Scientist: A tryptophan on a helix of the target stands out at this site, among acidic loops and strands bearing hydrophobic side chains. The target is YafP, a putative bacterial N-acetyltransferase, and the binder is a nanobody.

The target sequence is: MNALPTIRRIRPDDLPAVIDLFRDTVRRVNARDYSHEQVTTWAPDEVDPARWATILDPSRFAVVAESDGLLAGFADLEPDGHVDRFFVHADRQRSGVGRALMTALLAEAARLALPRVFSEVSITARPFFESQGFAVLAEQQVLVRGVTFTNYRMELLLKSST

The starting nanobody is: EVQLLESGGGEVQPGGSLRLSCAASGFTIDKFTMSWYRQAPGKQREWVSTIVRDGITFYAESVKGRFTISRDNAKNTLYLQMSSLRAEDTAVYYCAKYDRRRLGGFGYSYSWGQGTLVTVKP

Predicted starting complex, target first:
């Protein structure tokens, strides 16, 4: 059993490891549900640094999970309750890293008094999001650089704490 | 109707300076991540610099220390100040607005300008 993950705010120095984790997870885990063409379109060998710089925007609540001194996952929450990114290292699947990340995002959503949290969830990640209480609102087809992907709009309604 | 209109390109000697401008319309520039990209003849488009909403800036290693991205929110304009220019900086320079299309981690799209040519003479 691995040590429990430590959740902390992302730092600029994390960005290379975050990008590598994203690429590795898409290619090793999401490949279960997406074609080779879809996987290489989603996670190309040369990622666009400008897209990944957005995770460092201070308006976002962006966190990394560390386990055994290594990056085990990352996620971010936008101020309106949107979960933009949510990834767990391919070798840390089913080890509590996803739950730890979600707990941190939901704690921030509660701090901001948000009415809900929502995301566009991959086929692969849908069972995890359902286990966290998210409901599917719609299946959708998205077109990215000429390749069509299926994902799901999902949400978790949050209660007022009064 | 997002529009991005680049200007300020031209010919320059090695070691020279230019300032590129990107006049934005249809959105408020400080509400979005804005970038410069460039494309040399026969090459893929490459990232140059980014400014995020709160003004934090990032640079490609090839331009760090020589180029400065900035914006003027009152004029709704993005800038790229280029100095110590080299022959390898010859390219068409594009302004890009990062569009928040919420595609589930598949990446965002960009709105692009038409570009402005920078030529550094040998």
């Amino acid at each position: 059993m691995n040590a429990l993950p430590t959740i902390r705010r992302i730092r600029p120095d994390d960005l290379p490891a975050v990008i590598d984790l994203f690429r590795d997870t898409v290619r090793r885990v999401n490949a279960r549900d997406y074609s080779h063409e879809q996987v290489t379109t989603w996670a190309p060998d040369e990622v666009d640094p400008a897209r990944w710089a957005t995770i460092l925007d201070p308006s976002r609540f962006a966190v990394v999970a560390e386990s055994d001194g290594l990056l085990a996952g990352f996620a971010d929450l936008e101020p309106d309750g949107h979960v933009d990114r949510f990834f767990v290292h391919a070798d840390r699947q089913r080890s509590g890293v996803g739950r730890a990340l979600m707990t941190a995002l939901l704690a921030e959503a509660a701090r901001l008094a948000l009415p809900r949290v929502f995301s566009e969830v991959s086929i692969t990640a849908r069972p995890f999001f359902e286990s966290q209480g998210f409901a599917v609102l719609a299946e959708q087809q998205v077109l990215v650089r000429g390749v069509t992907f299926t994902n799901y709009r999902m949400e978790l309604l949050l209660k007022s704490s009064t | 109707e997002v529009q991005l209109l680049e200007s300020g390109g031209g010919e320059v000697q090695p070691g020279g300076s230019l300032r590129l401008s990107c006049a934005a319309s249809g959105f408020t520039i400080d509400k979005f991540t804005m970038s410069w990209y460039r494309q040399a003849p026969g090459k893929q488009r490459e990232w140059v610099s980014t400014i995020v909403r709160d003004g934090i800036t990032f640079y490609a290693e090839s331009v760090k220390g020589r180029f400065t991205i900035s914006r003027d929110n009152a004029k709704n304009t993005l800038y790229l100040q280029m100095s110590s220019l080299r022959a390898e900086d010859t390219a068409v320079y594009y302004c890009a607005k990062y569009d928040r299309r919420r595609l589930g981690g598949f990446g965002y799209s960009y709105s692009w300008g038409q570009g402005t040519l920078v030529t550094v003479k040998p």

How do they meet?

Colleague: Every structure and outcome here is computed, and none has been checked by experiment. Numbering runs sequentially along each chain, with no antibody scheme. In the binder's CDR3, Phe106 nestles against that tryptophan, Trp42, and the target's Tyr34, Val142, Phe149 and Asn151, while arginines in the same loop pair with target Glu78 and Asp80. CDR1, CDR2, the framework and other CDR3 residues cover the target's stretch from Asp48 to Pro58.

Scientist: What does T33Y do in CDR1?

Colleague: Predicted affinity rises. The threonine touches only target Thr54. Tyrosine keeps that contact and reaches on to target Asp57 and Arg60, hydrogen bonding with both. A long ring tipped with a hydroxyl seems to suit this polar patch. This design becomes the parent sequence, the best so far, on which the next mutation is made and against which it is judged.

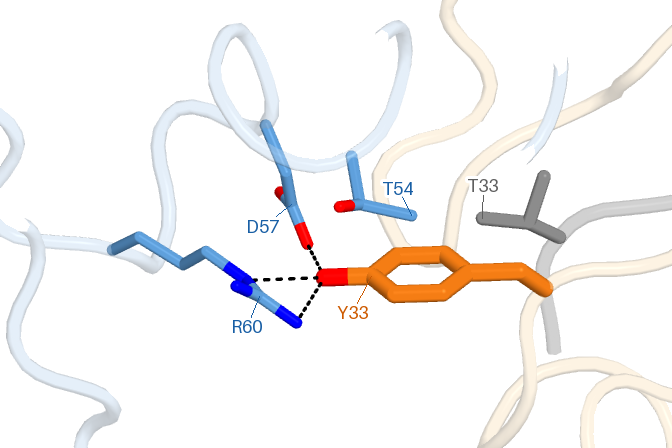
T33Y beside target Thr54, Asp57 and Arg60, with the old side chain gray, the new one orange and target residues blue. The close-ups each come from a single predicted structure, whose polar contacts are dashed; the text follows the consensus of the predictions, so the two can differ.

Scientist: And Y110R, in CDR3?

Colleague: Predicted affinity falls sharply, so Tyr110 stays. The tyrosine lies against target Asp48 and hydrogen bonds to it. Arginine might seem a natural partner for an aspartate, but this design cannot be placed reliably on the target, leaving no new contacts to interpret.

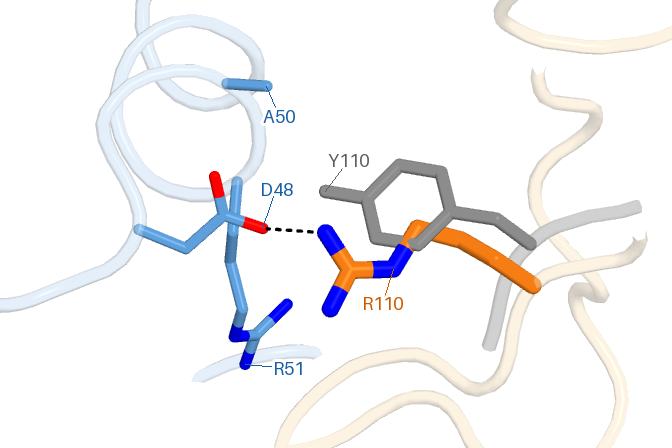
Y110R with target Asp48, Ala50 and Arg51.

Scientist: What about Y33R, back in CDR1?

Colleague: There is a large fall in predicted affinity, and the parent sequence keeps Tyr33. The binding arrangement is again uncertain. Plausibly, arginine gives up the tyrosine's hydrogen bonds to target Asp57 and Arg60 while bringing a positive charge near the latter.

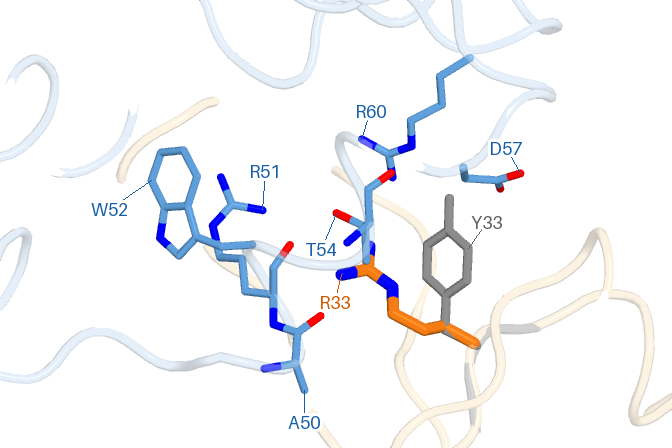
Y33R overlaid on the earlier design's pose, with target Arg51, Thr54, Asp57 and Arg60.

Scientist: How does the design with Y108E in CDR3 fare?

Colleague: Predicted affinity is about unchanged, and the mutation is not kept. The tyrosine rests on target Arg51. Glutamate forms a salt bridge there but also sits near the negative charge of target Asp48. Elsewhere, binder Arg101 gains salt bridges to target Glu78 and Asp80. Repulsion and the cost of shedding water may offset these attractions.

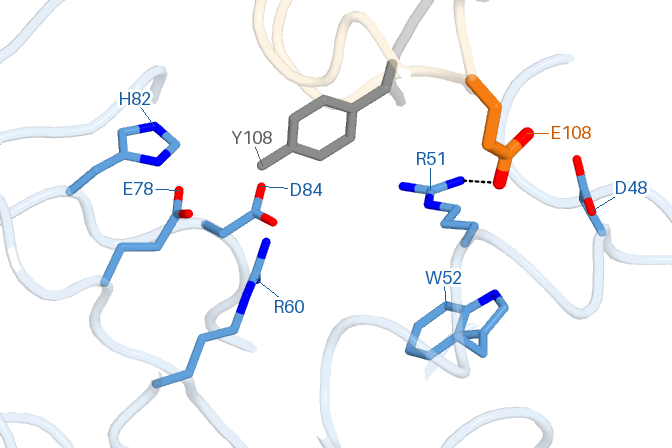
Y108E with target Asp48, Arg51, Glu78 and His82.

Scientist: And Y108H at the same position?

Colleague: Predicted affinity holds roughly level, so Tyr108 remains. Histidine keeps the contact with target Arg51, adds a hydrogen bond to it and touches target Asp48. As with glutamate, an added polar interaction here brings no evident benefit.

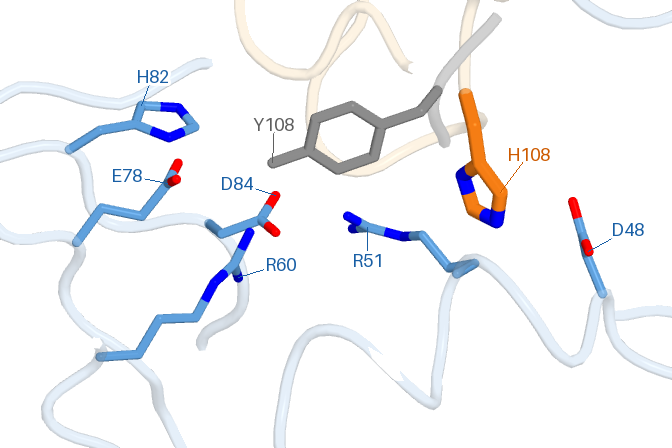
Y108H with target Asp48, Arg51 and Arg60.

Scientist: What happens when L103G and Y108W come together in CDR3?

Colleague: They raise predicted affinity, and both enter the parent sequence. Leu103 leans on target Val142, which glycine only grazes, while tryptophan rests on target Arg51 as tyrosine did. Glycine may let the loop settle more comfortably, or the broader ring may suit the arginine's flat charged group. Neither mutation is tested alone, so neither can take the credit.

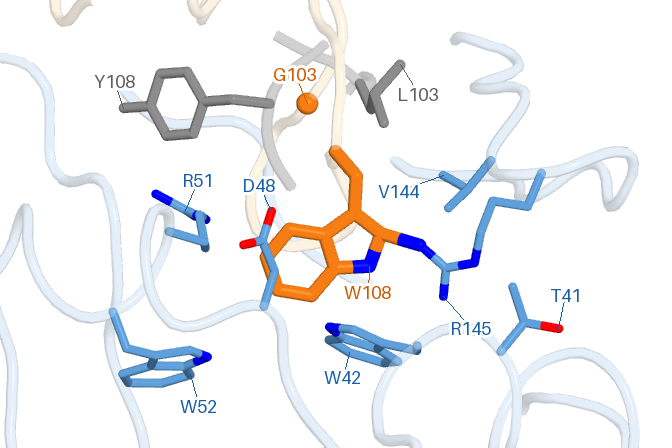
L103G and Y108W with target Trp42, Asp48, Arg51 and Val144.

Scientist: What about G105Y with W108N, in the same loop?

Colleague: Predicted affinity falls, and both are dropped. Tyr105 preserves the glycine's backbone hydrogen bond to target Trp42 and adds contact with target Glu120. Asn108 leaves target Arg51 and only brushes Val144 and Arg145, although the backbone of binder Gly104 picks up a hydrogen bond to Arg51. The cost could lie in losing the ring at 108, the flexibility at 105, or both.

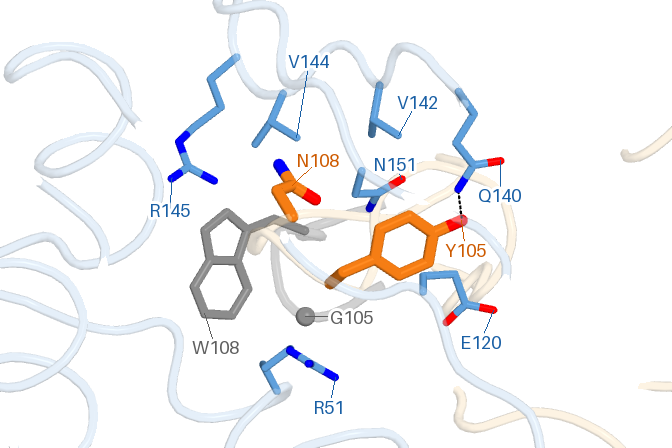
G105Y and W108N with target Arg51, Glu120, Val144 and Arg145.

Scientist: How does Y110R behave in the current parent sequence?

Colleague: It lowers predicted affinity here too, and Tyr110 is retained. This time the arginine is modelled in a salt bridge with target Asp48, replacing the tyrosine's hydrogen bond. Complementary charge is apparently not enough. The ring may fit better, or nearby target Arg51 may disfavor another positive charge.

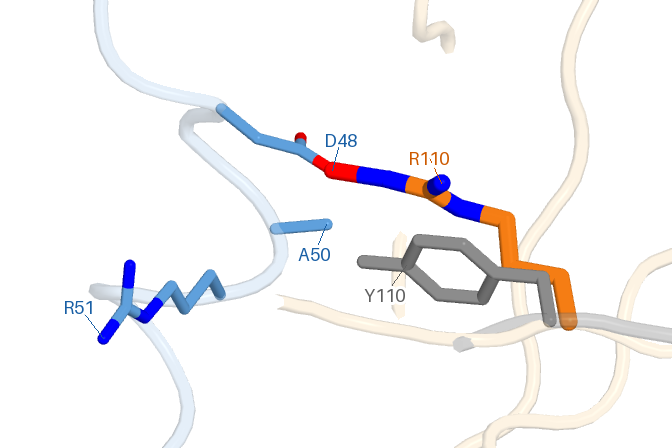
Y110R near target Asp48, Ala50 and Arg51.

Scientist: What does Y98E do, near the start of CDR3?

Colleague: Predicted affinity hardly moves, so the parent sequence stands. Tyrosine's packing and hydrogen bond with target Arg51 give way to a salt bridge. Meanwhile, binder Arg100 trades target Glu78 and Asp80 for Asp84, coming close to the positive Arg85, and binder Trp47 loses target Pro49. The gains and losses seem to cancel.

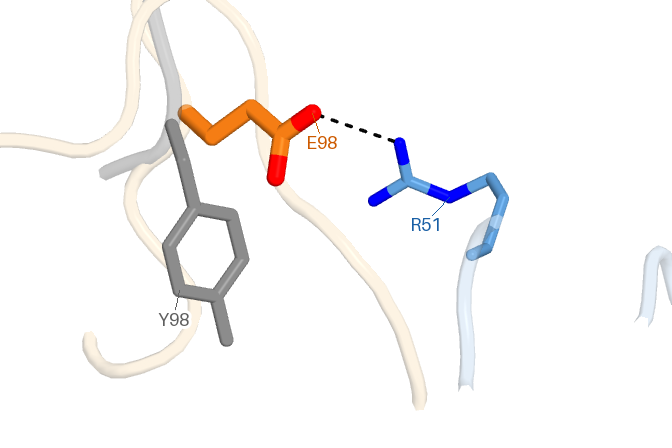
Y98E beside target Arg51.

Scientist: And Y98M?

Colleague: With methionine, predicted affinity rises, and Met98 is carried forward. It gives up the tyrosine's interactions with target Arg51 and only skims Ala50, so its own contacts do not explain the gain. Binder Thr50 and Phe58 now reach target Thr54, and Phe58 also meets target Asp57, though binder Tyr33 loses some packing and binder Arg53 loses its salt bridge to Asp57. A flexible side chain may let the binder sit differently against the helix.

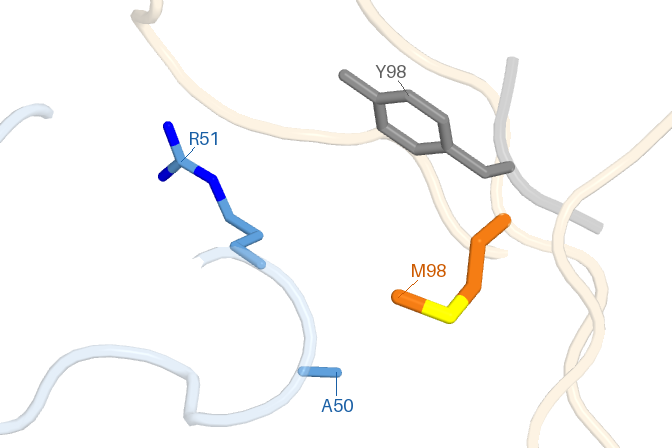
Y98M with target Ala50 and Arg51.

Scientist: What comes of G104N with G105K, in the middle of CDR3?

Colleague: Predicted affinity falls steeply, and both glycines stay. Gly104 has only glancing contact with target Glu120 and Asn151, and the Gly105 backbone hydrogen bonds to target Trp42. In their place, Asn104 touches target Val142, while Lys105 forms a salt bridge with target Glu120 and hydrogen bonds around Asp84 and Ser119. However, the Trp42 bond disappears, as do the recently gained contacts of binder Thr50 and Phe58. Larger side chains may distort the loop and shift the binder.

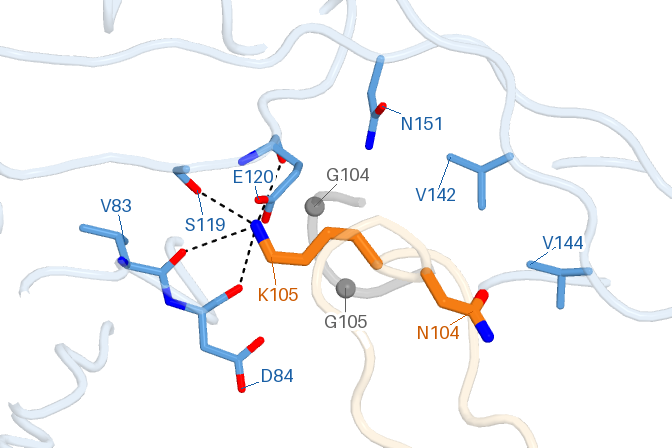
G104N and G105K with target Asp84, Ser119, Glu120 and Val142.

Scientist: How about F106V, the next position along?

Colleague: That design falls in predicted affinity, so Phe106 remains. Valine still touches target Trp42, Val142 and Phe149 and adds Val144, but no longer reaches Tyr34 or Asn151. Contacts around the target's Thr54 also rearrange. A small branched side chain probably fills this aromatic pocket less well than a ring.

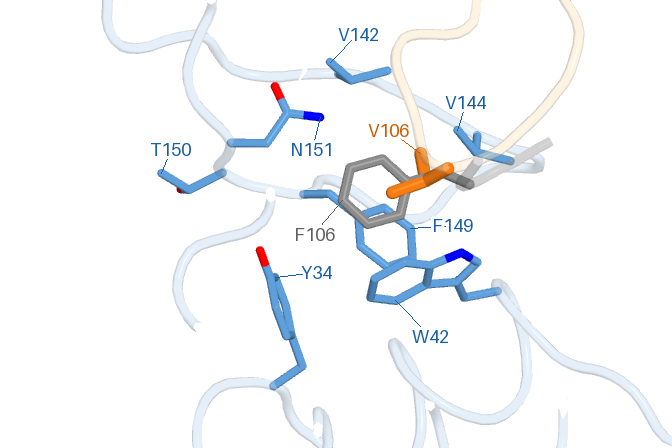
F106V among target Tyr34, Trp42, Val142, Phe149 and Asn151.

Scientist: Over in CDR2, what does I56S do?

Colleague: It leaves predicted affinity about the same and is not adopted. Serine lies against target Pro58 as isoleucine does, suggesting that hydrophobic bulk is dispensable here. Binder Phe58 loses target Thr54, and binder Arg53 approaches target Arg60, without evident net cost.

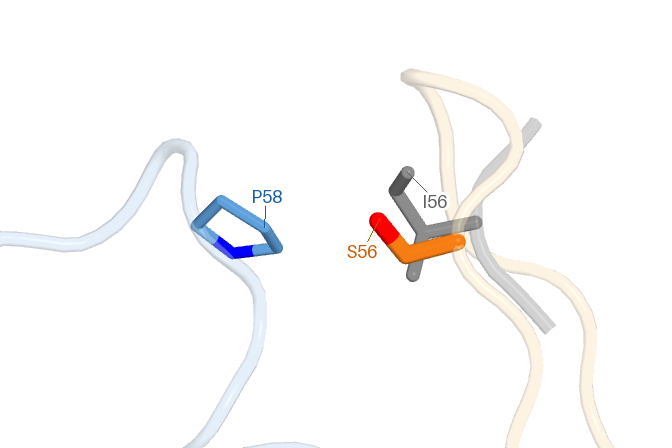
I56S beside target Pro58.

Scientist: And the CDR3 pair G104S and Y110F?

Colleague: Predicted affinity drops a long way, and neither is kept. Unlike the lightly touching glycine, Ser104 makes hydrogen bonds to target Trp42, Glu120 and Ser122. Phe110, lacking a hydroxyl, loses the hydrogen bond to target Asp48 and scarcely reaches it. Some binder contacts with target Ala53 and Thr54 also go. The missing hydroxyl or a more constrained loop could be responsible, and this design cannot separate them.

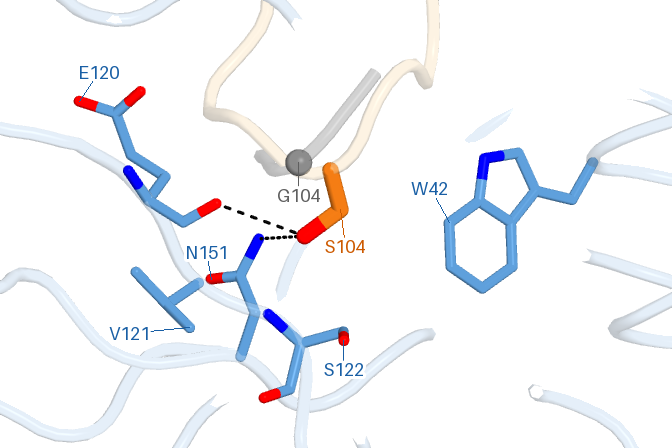
G104S with target Trp42, Glu120 and Ser122.

Scientist: What if I56S is combined with F58V in CDR2?

Colleague: Then predicted affinity falls, and the parent sequence is unchanged. Ser56 still meets target Pro58. Phe58 spans target Ala53, Thr54, Leu56 and Asp57, whereas valine reaches only Ala53. Since I56S alone is about neutral, the likely cause is losing the ring that covers the end of this helix.

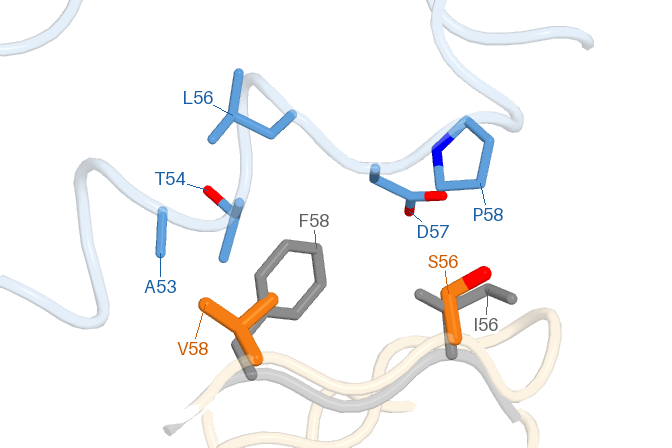
I56S and F58V with target Ala53, Thr54, Leu56, Asp57 and Pro58.

Scientist: What about V52L in CDR2 with W108Y in CDR3?

Colleague: Predicted affinity rises greatly, and both join the parent sequence. Leucine touches target Asp57, as valine did. Tyr108 keeps the tryptophan's contact with target Arg51 and adds hydrogen bonds to target Thr54 and Arg60. Binder Tyr33 and Arg53 regain their packing and salt bridge, respectively, with target Asp57, although some packing elsewhere is lost. Tyr108 lacks those hydrogen bonds in the starting design, so its new surroundings, perhaps including Leu52, may position it better.

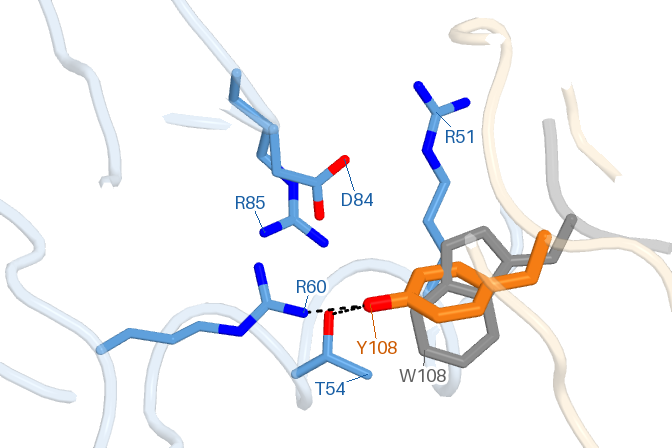
W108Y with target Arg51, Thr54 and Arg60.

Scientist: And D54S, in CDR2?

Colleague: Predicted affinity is essentially steady, so binder Asp54 stays. Serine keeps the contact with target Pro58 and removes a negative charge near target Asp57. In CDR3, Gly105 gains backbone hydrogen bonds to target Trp42 and Arg51, while Gly104 and Phe106 lose contacts with target Asn151. The repulsion may be mild, or these shifts may offset its relief.

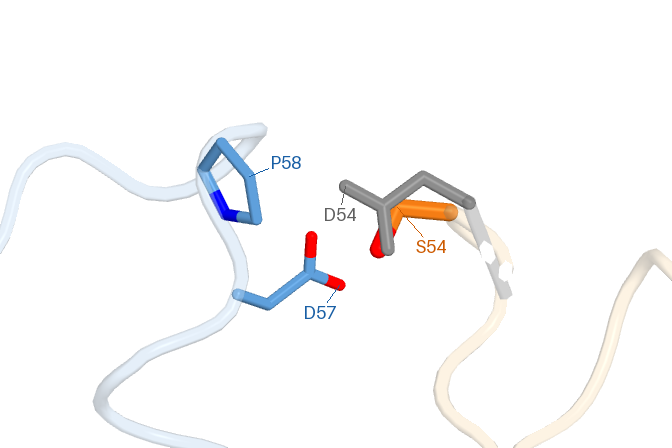
D54S with target Asp57 and Pro58.

Scientist: Which design comes out best overall?

Colleague: The one carrying T33Y, V52L, Y98M and L103G, with position 108 back at tyrosine. Its predicted affinity is far above that of the start, and its interface is modelled with confidence.

Its sequence is: EVQLLESGGGEVQPGGSLRLSCAASGFTIDKFYMSWYRQAPGKQREWVSTILRDGITFYAESVKGRFTISRDNAKNTLYLQMSSLRAEDTAVYYCAKMDRRRGGGFGYSYSWGQGTLVTVKP

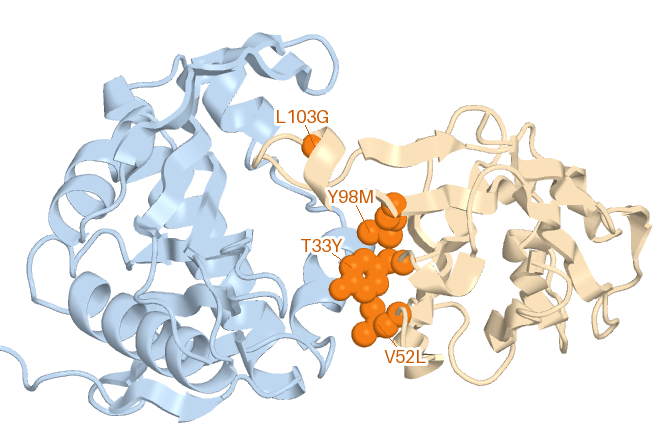
The final complex, with the target pale blue, the binder pale orange and side chains that differ from the start as orange spheres.

Scientist: So what does this target want from a binder?

Colleague: The predictions favor aromatic side chains of two kinds. Phenylalanine suits the hydrophobic surfaces, with binder Phe106 in the pocket around target Trp42 and binder Phe58 over target Ala53 and Leu56. Tyrosine suits the polar ones, with binder Tyr33 bonding to target Asp57 and Arg60, and binder Tyr110 to target Asp48. Binder position 108 is more tolerant, though its tyrosine bonds to target Thr54 and Arg60 in the best design.

Around these, the predictions favor methionine at binder position 98 and, on the evidence of paired mutations only, leucine at 52 and glycines from 103 to 105. Binder Arg53, Arg100 and Arg101 meet the target's acidic loops, but no mutation tests them.

They disfavor shrinking either phenylalanine to valine, putting arginine at 33 or 110, and probably crowding the glycine run. A new salt bridge or hydrogen bond is not enough to raise predicted affinity here, so weigh it against the packing and loop shape it displaces.